Designing a minibinder against an Hpt domain-containing protein from Phenylobacterium sp.

Target sequence: MNDPMASLRARFVDRLRDDLAELRSGAPARPLVHRMAGTAGMLGFVELGRLAAVVDAQLAEGDPAEPADWDALLTAMDELTQKPA

Starting binder, 93 residues: GDDDDDDDDWTRVPLEFWRVDRDGDLIHYGYTLLFRRDGTIDAWRFSRPAEDRDEPPEYEPITFRELLEELSSFSDAAVELLLEIVEVVQEQQ

Modelled complex:
């Protein structure tokens, strides 16, 4: 019995690790956050997807993200990338 | 019945995401895809304000093309991922 979605989820988490490092280094946030908003929920990372959508909308207005929403997003990314698969 | 179903190989894939609409409201979107053995894909969708997420969603049917159009209005990455999901699921059938 093979879960066809498992490899897609694993690849998403690998990319999330790279994205987190880029965000921490000061890379432009909107492209990374927008991608997460469009994809995380589809793979079952539902809370990450919600947090990304909130931050994405803030950034779309040209504003910095609200600090609490930003911190929640990065914390969710960190938790997902620190845990074994 | 004849509809007891491992041999029909219908695969159901639920997908969800959230989007902030033009009015600033957080909207919960959901889709269910049904992959049939003959290669056709049936789809259903819902959307609702995030405040209503505890209520059962009301699904309505859509075509796969309509699903692609809806996702492409939001995110090219969502479209790319949808197409990868289709490929992966259909290879398992």
């Amino acid at each position: 019995m093979n879960d066809p979605m498992a490899s897609l989820r694993a690849r998403f988490v690998d990319r999330l690790r790279d994205d987190l490092a880029e965000l921490r280094s000061g890379a432009p946030a909107r492209p990374l956050v927008h991608r997460m908003a469009g994809t995380a929920g589809m793979l079952g990372f539902v809370e990450l997807g919600r947090l990304a959508a909130v931050v994405d909308a803030q950034l779309a207005e040209g504003d910095p993200a609200e600090p609490a929403d930003w911190d929640a997003l990065l914390t969710a990314m960190d938790e997902l990338t620190q845990k074994p698969a | 019945g004849d509809d007891d179903d491992d041999d029909d190989d219908w695969t159901r894939v639920p997908l969800e995401f959230w989007r902030v609409d033009r009015d600033g409201d957080l909207i919960h979107y959901g889709y269910t895809l049904l992959f049939r053995r003959d290669g056709t894909i049936d789809a259903w969708r819902f959307s609702r304000p995030a405040e209503d997420r505890d209520e059962p969603p009301e699904y309505e049917p859509i075509t796969f093309r309509e699903l692609l159009e809806e996702l492409s209005s939001f995110s090219d990455a969502a479209v790319e991922l949808l197409l990868e999901i289709v490929e992966v699921v259909q290879e398992q059938q």

The site is mostly helical. In the starting design, the binder's first strand runs past target Met42, Val46, Arg50 and Ala57, with a backbone hydrogen bond from binder Glu16 to Met42. The binder's second helix lies against target Arg35, Gly38, Thr39, Met42 and Leu43 and continues toward Pro4, Met5 and Leu8.

Every structure and outcome here reflects a computed prediction of the interface, with no laboratory measurement behind it. All mutations are in the binder, and each variant is made from and compared with the working design, the best one so far.

1. L15Y + Q92M leaves the calculated result essentially unchanged. On the first strand, Tyr15 rests against target Met42 as leucine did, and on the second helix Met92 keeps glutamine's contact with target Pro4. Binder Leu82 and Ile85 gain contact with Met42, while Glu16 loses its backbone hydrogen bond and Val88 leaves target Leu8. These gains and losses may cancel, and the starting design stays.

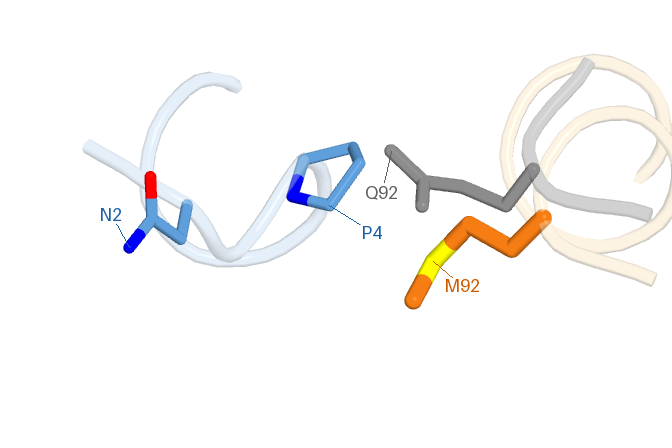
Q92M near target Asn2 and Pro4, with the old side chain in gray, the new one in orange and target residues in blue. Each close-up shows one of several predicted models, with close polar atoms joined by dashes; a bond that most other predictions lack is treated as absent in the text.

2. D4V is computed to be neutral. The position lies in the binder's acidic N-terminal tail, where neither aspartate nor valine makes lasting contact with the target. The mutation is not kept.

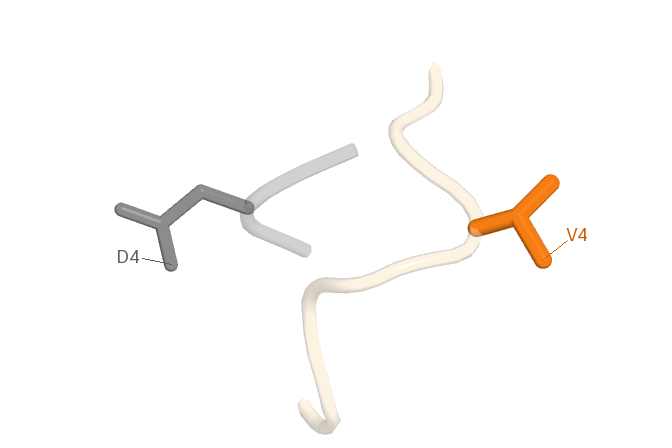
D4V, with the old binder overlaid on the new pose and no target residue near enough to show.

3. V20K + L82R is strongly disfavored by the calculation. Binder Val20, on the first strand, had met target Ala57, and Leu82, on the second helix, had grazed target Met42. The variant cannot be placed reliably on the target, so its contacts are unknown. Long, charged side chains plausibly suit these nonpolar neighbors poorly, but either mutation could be responsible.

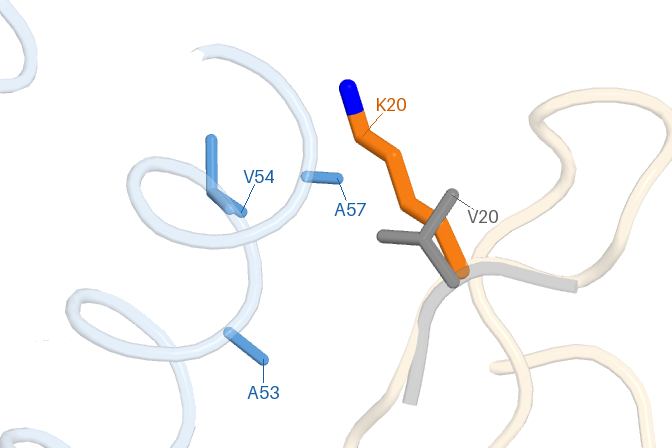
V20K overlaid on the earlier design's pose, near target Ala53, Val54 and Ala57.

4. G1S makes no appreciable difference to the prediction. The binder's first residue has no persistent partner on the target as either glycine or serine, and glycine stays.

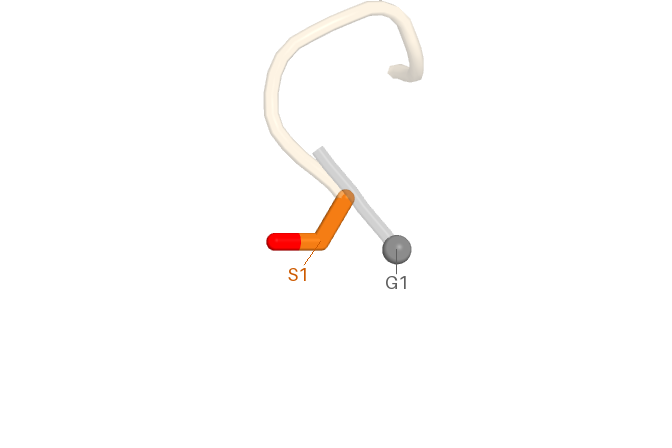
G1S, with no target residue close enough to be drawn.

5. D5K is neither favored nor disfavored. It reverses a charge in the binder's tail, but neither side chain settles against the target, which probably explains the indifference. The working design is still the starting sequence.

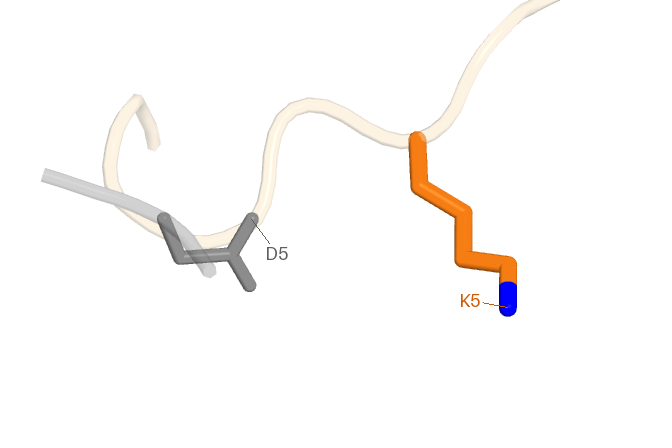
D5K, with the old binder overlaid on the new pose and no target residue within range.

6. F74M + L81P is computed to be unfavorable. Binder Phe74, on the first helix, had hydrogen-bonded through its backbone to target His34, whereas Met74 makes no stable contact. Pro81 still meets target Thr39 and Met42 but no longer reaches Leu43. The first strand gains contacts through Phe17 and Trp18 while losing the Glu16 hydrogen bond. Proline lacks the amide hydrogen that a helix uses and may distort the second helix, although its effect cannot be separated from that of F74M.

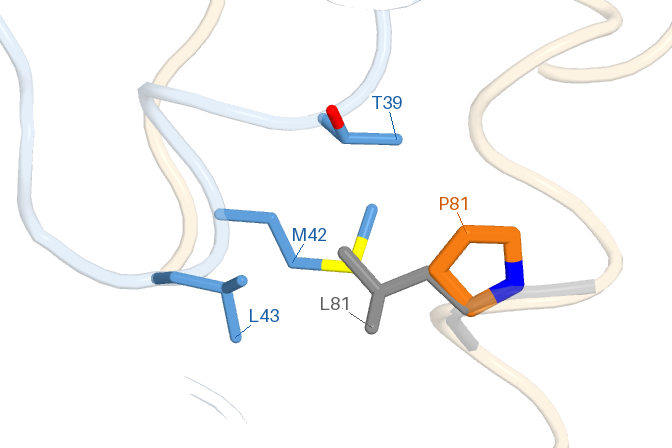
L81P beside target Thr39, Met42 and Leu43.

7. E16A + L82N is computed to be highly unfavorable. The variant has no dependable predicted pose. Glu16 had bonded to target Met42 through the backbone, which alanine could also do, so the side-chain change need not break that bond directly. Replacing binder Leu82 with polar asparagine might instead disturb packing around the second helix, but the cause remains unresolved.

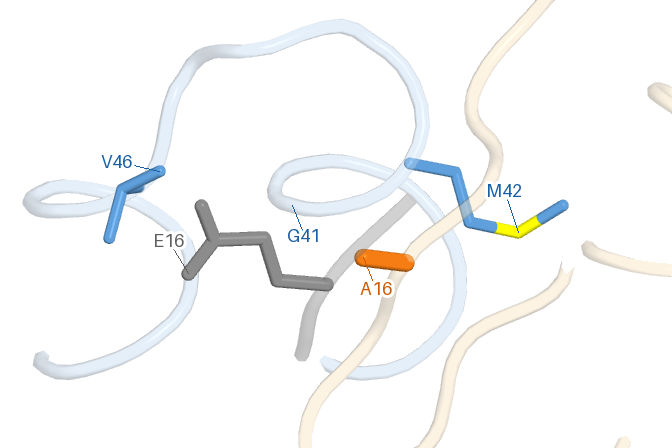
E16A near target Gly41, Met42 and Val46.

8. D6A + W18F is favored by the calculation. Position 6, in the tail, stays clear of the target before and after. On the first strand, Phe18 lies against target Val46 and Arg50 just as tryptophan did. An aromatic ring suits both valine and the nonpolar stem of arginine, and the smaller ring may fit more easily. The unchanged contacts do not explain the gain, however, and neither mutation is tested alone. Both enter the working design.

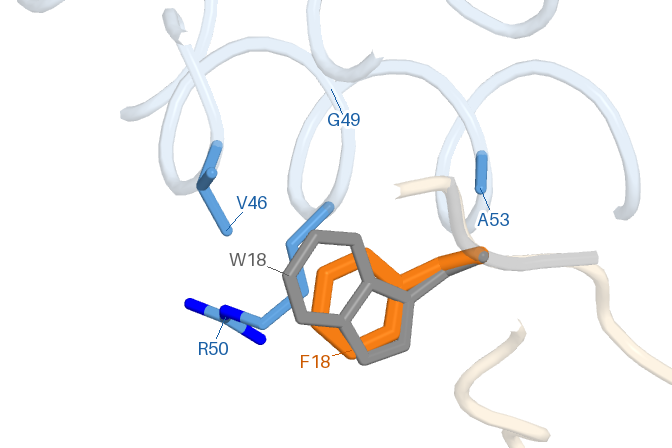
W18F among target Val46, Gly49, Arg50 and Ala53.

9. E16D is computed to be favorable. Aspartate keeps the negative charge and the contact with target Val46, but is one methylene shorter. The residue's backbone hydrogen bond moves from target Met42 to Gly41, and binder Phe17 and Ile85 gain contact with Met42. Binder Phe74 loses its bond to target His34, and Ala78 leaves target Gly38. The shorter side chain seems to let the strand settle in a way that outweighs those losses, and Asp16 is carried forward.

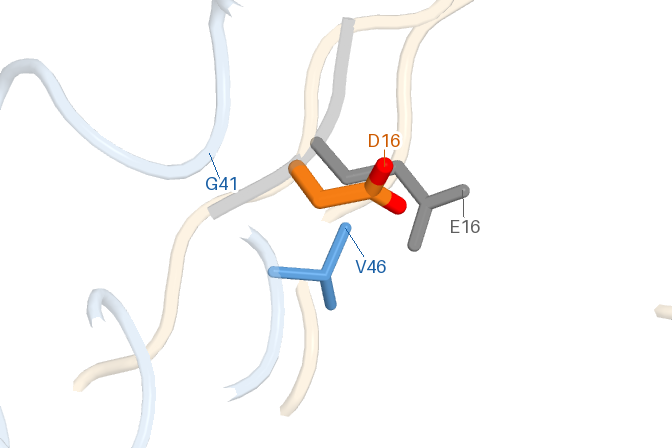
E16D beside target Gly41 and Val46.

10. With L26F + L81F, the calculation turns sharply unfavorable. On the second strand, Phe26 keeps leucine's contacts with target Arg50 and Val54 and adds Ala53. Phe81 retains target Thr39, Met42 and Leu43. Binder Leu82 gains Met42, while Val89 loses target Pro4. These modest changes do not account for so large a penalty, though one or both rigid rings may crowd spaces that accommodate leucine. Both leucines stay.

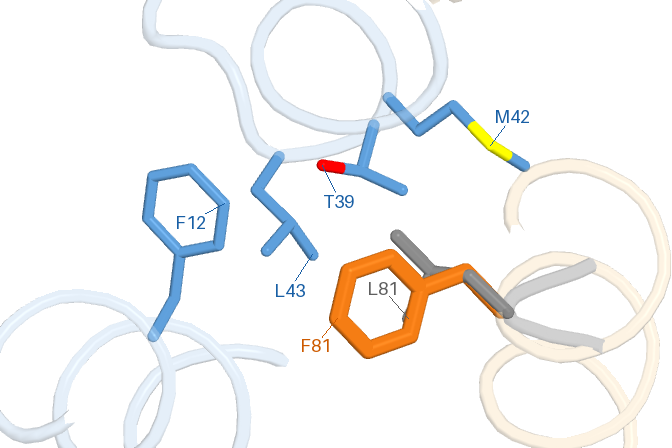
L81F among target Phe12, Thr39, Met42 and Leu43.

11. The calculation favors F17L + V88A. Where binder Phe17 met only target Met42, Leu17 also lies against Gly38 and Gly41. Glycines leave the surface of a helix exposed, and a branched aliphatic side chain may nestle there better than a flat ring. On the second helix, Ala88 only brushes target Pro4 and Leu8, which valine had contacted more fully. Binder Leu71 now reaches Met42, and Phe74 regains its bond to target His34. The new contacts make Leu17 the likelier contributor, but the two effects are not separated. Both mutations join the working design.

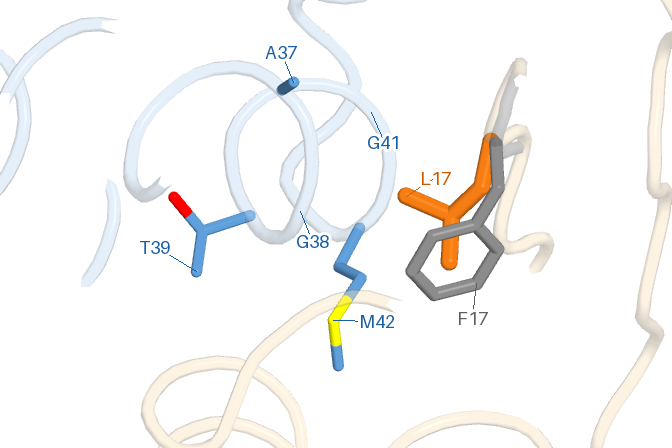
F17L against target Ala37, Gly38, Thr39, Gly41 and Met42.

12. F18D is disfavored by the calculation. Asp18 still touches target Arg50 but forms no predicted salt bridge, and the contact with Val46 disappears. Binder Leu17 loses target Gly41 and Met42, and Ile85 also loses Met42. Binder Asp16 gains a backbone bond to Met42, and Phe74 gains target Ala37 and Gly38, without making up the difference. The ring apparently both covers Val46 and helps position the neighboring Leu17, so Phe18 stays.

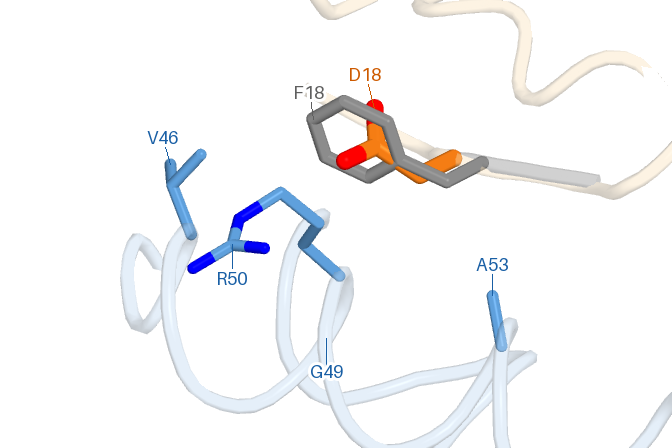
F18D near target Val46, Gly49, Arg50 and Ala53.

13. L71G + V89M is computed to be very unfavorable. Gly71, on the first helix, gives up leucine's contact with target Met42. Met89, on the second, meets target Met5 instead of Pro4. Binder Phe74 and Ala78 come against Met42, but Phe74 loses its bond to target His34 and Leu17 leaves target Gly38. Glycine removes a hydrophobic side chain and tends to weaken helices, which offers a plausible explanation, though V89M may also contribute.

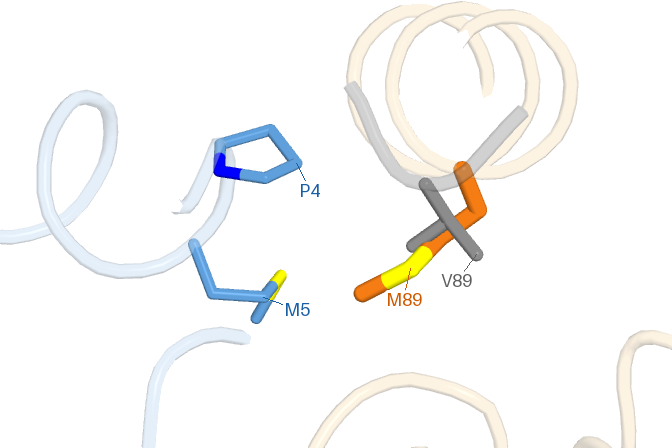
V89M near target Pro4 and Met5.

14. F18A is strongly disfavored. Alanine's methyl group only skims target Ala37, Gly49, Arg50 and Ala53, replacing the ring's fuller contact with Val46 and Arg50. Binder Leu17 again loses target Gly41 and Met42, and the backbone bond of Asp16 reverts from Gly41 to Met42. Binder Phe74 again picks up target Ala37 and Gly38. Since alanine is nonpolar yet fares worse than aspartate, position 18 appears to need bulk as well as hydrophobic character.

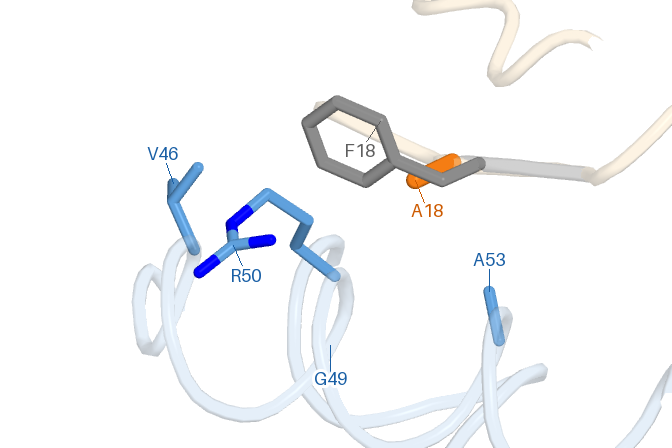
F18A near target Val46, Gly49, Arg50 and Ala53.

15. G1S + D3N has no clear computed effect. Both positions are in the binder's tail and remain without regular target contact. Neither mutation is retained.

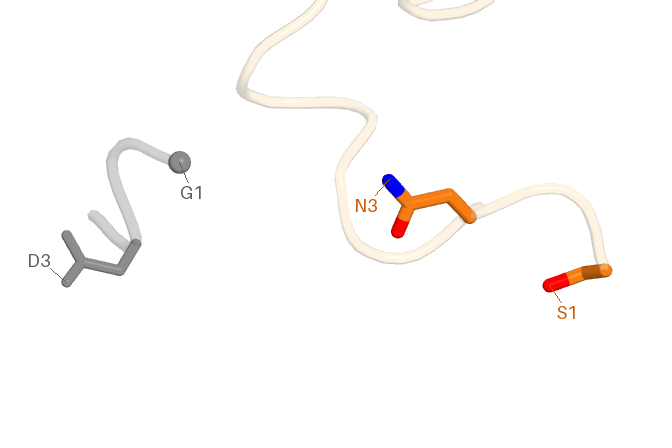
G1S + D3N, with the old binder overlaid on the new pose and no target residue near enough to show.

16. L17R is computed to be unfavorable. Arg17 hydrogen-bonds to the backbone of target Gly38 and still touches Met42, but lacks leucine's close fit against Gly38 and Gly41. Binder Asp16 gains a backbone bond to Met42, while Ala77 loses target Arg35. The added hydrogen bonds probably cannot repay the lost packing and the cost of drawing a charged group out of water. Leu17 stays.

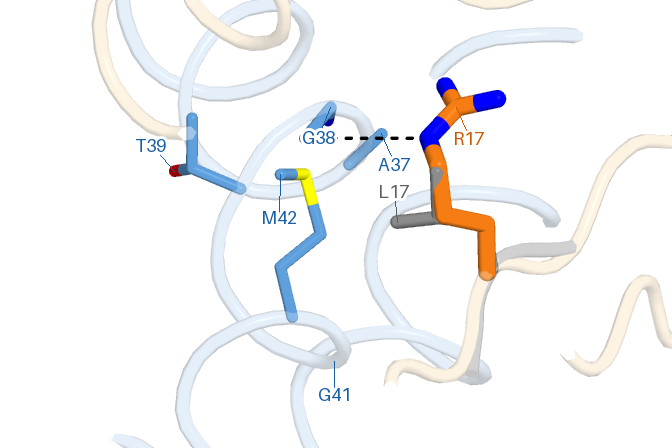
L17R against target Ala37, Gly38, Thr39, Gly41 and Met42.

17. D3N + Q92A comes out about level with the working design. Tail position 3 remains away from the target. At the end of the second helix, Ala92 keeps glutamine's contact with target Pro4 and loses Asn2, suggesting that the latter contributes little. The working design is unchanged.

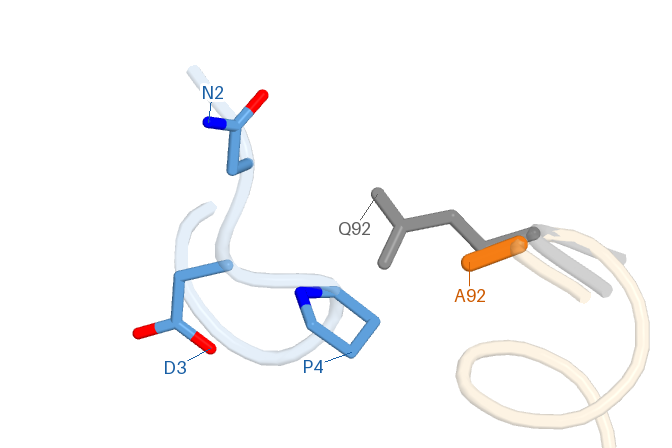
Q92A near target Asn2, Asp3 and Pro4.

18. F18D + I85F is heavily disfavored by the calculation. As before, Asp18 keeps target Arg50 without Val46, and binder Leu17 loses target Gly41 and Met42. The backbone bond of binder Asp16 also shifts from Gly41 to Met42. On the second helix, Phe85 retains target Met5 and Leu8 but meets Pro4 in place of Met42. The penalty exceeds that of F18D alone, so I85F appears to add a cost in this background, perhaps because the ring is too large for isoleucine's space.

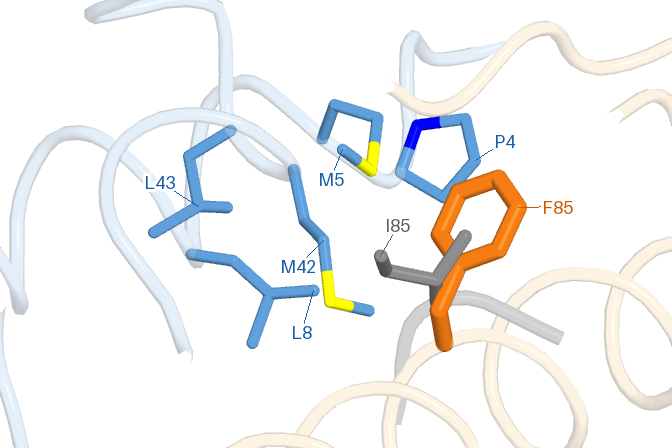
I85F among target Pro4, Met5, Leu8, Met42 and Leu43.

The best design overall is variant 11, which carries D6A + E16D + F17L + W18F + V88A. The calculation favors it greatly over the starting design and predicts its interface with confidence.

Final sequence: GDDDDADDDWTRVPLDLFRVDRDGDLIHYGYTLLFRRDGTIDAWRFSRPAEDRDEPPEYEPITFRELLEELSSFSDAAVELLLEIVEAVQEQQ

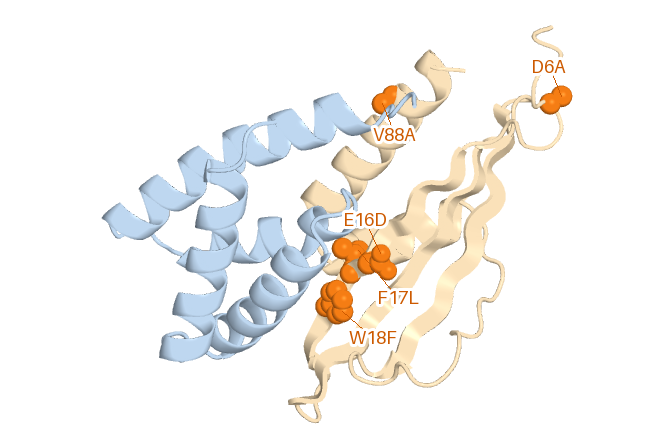
The final complex, with the target in pale blue, the binder in pale orange and the side chains that differ from the start as orange spheres.

Against this target, the predictions favor a largely nonpolar interface centered on target Met42, which is surrounded by binder Leu15, Leu17, Leu71, Leu81 and Ile85. On the first strand they favor aspartate at 16, with its backbone bonded to target Gly41, leucine at 17 over target Gly38 and Gly41, and an aromatic ring at 18 across target Val46 and Arg50. Binder Val20 and Leu26 extend this surface to target Ala57 and Val54. Along the second helix, medium-sized aliphatic side chains appear well suited, with Leu81 at target Thr39 and Leu43, Ile85 at Met5 and Leu8, and Val89 at Pro4. The tested changes in the tail's first five positions and at position 92 matter little.

The clearest things to avoid, according to the predictions, are arginine at 17 and a small or acidic residue at 18. Evidence from paired mutations also cautions against charged or polar residues at 20 and 82, phenylalanine at 26, 81 or 85, and glycine or proline within the contacting helices.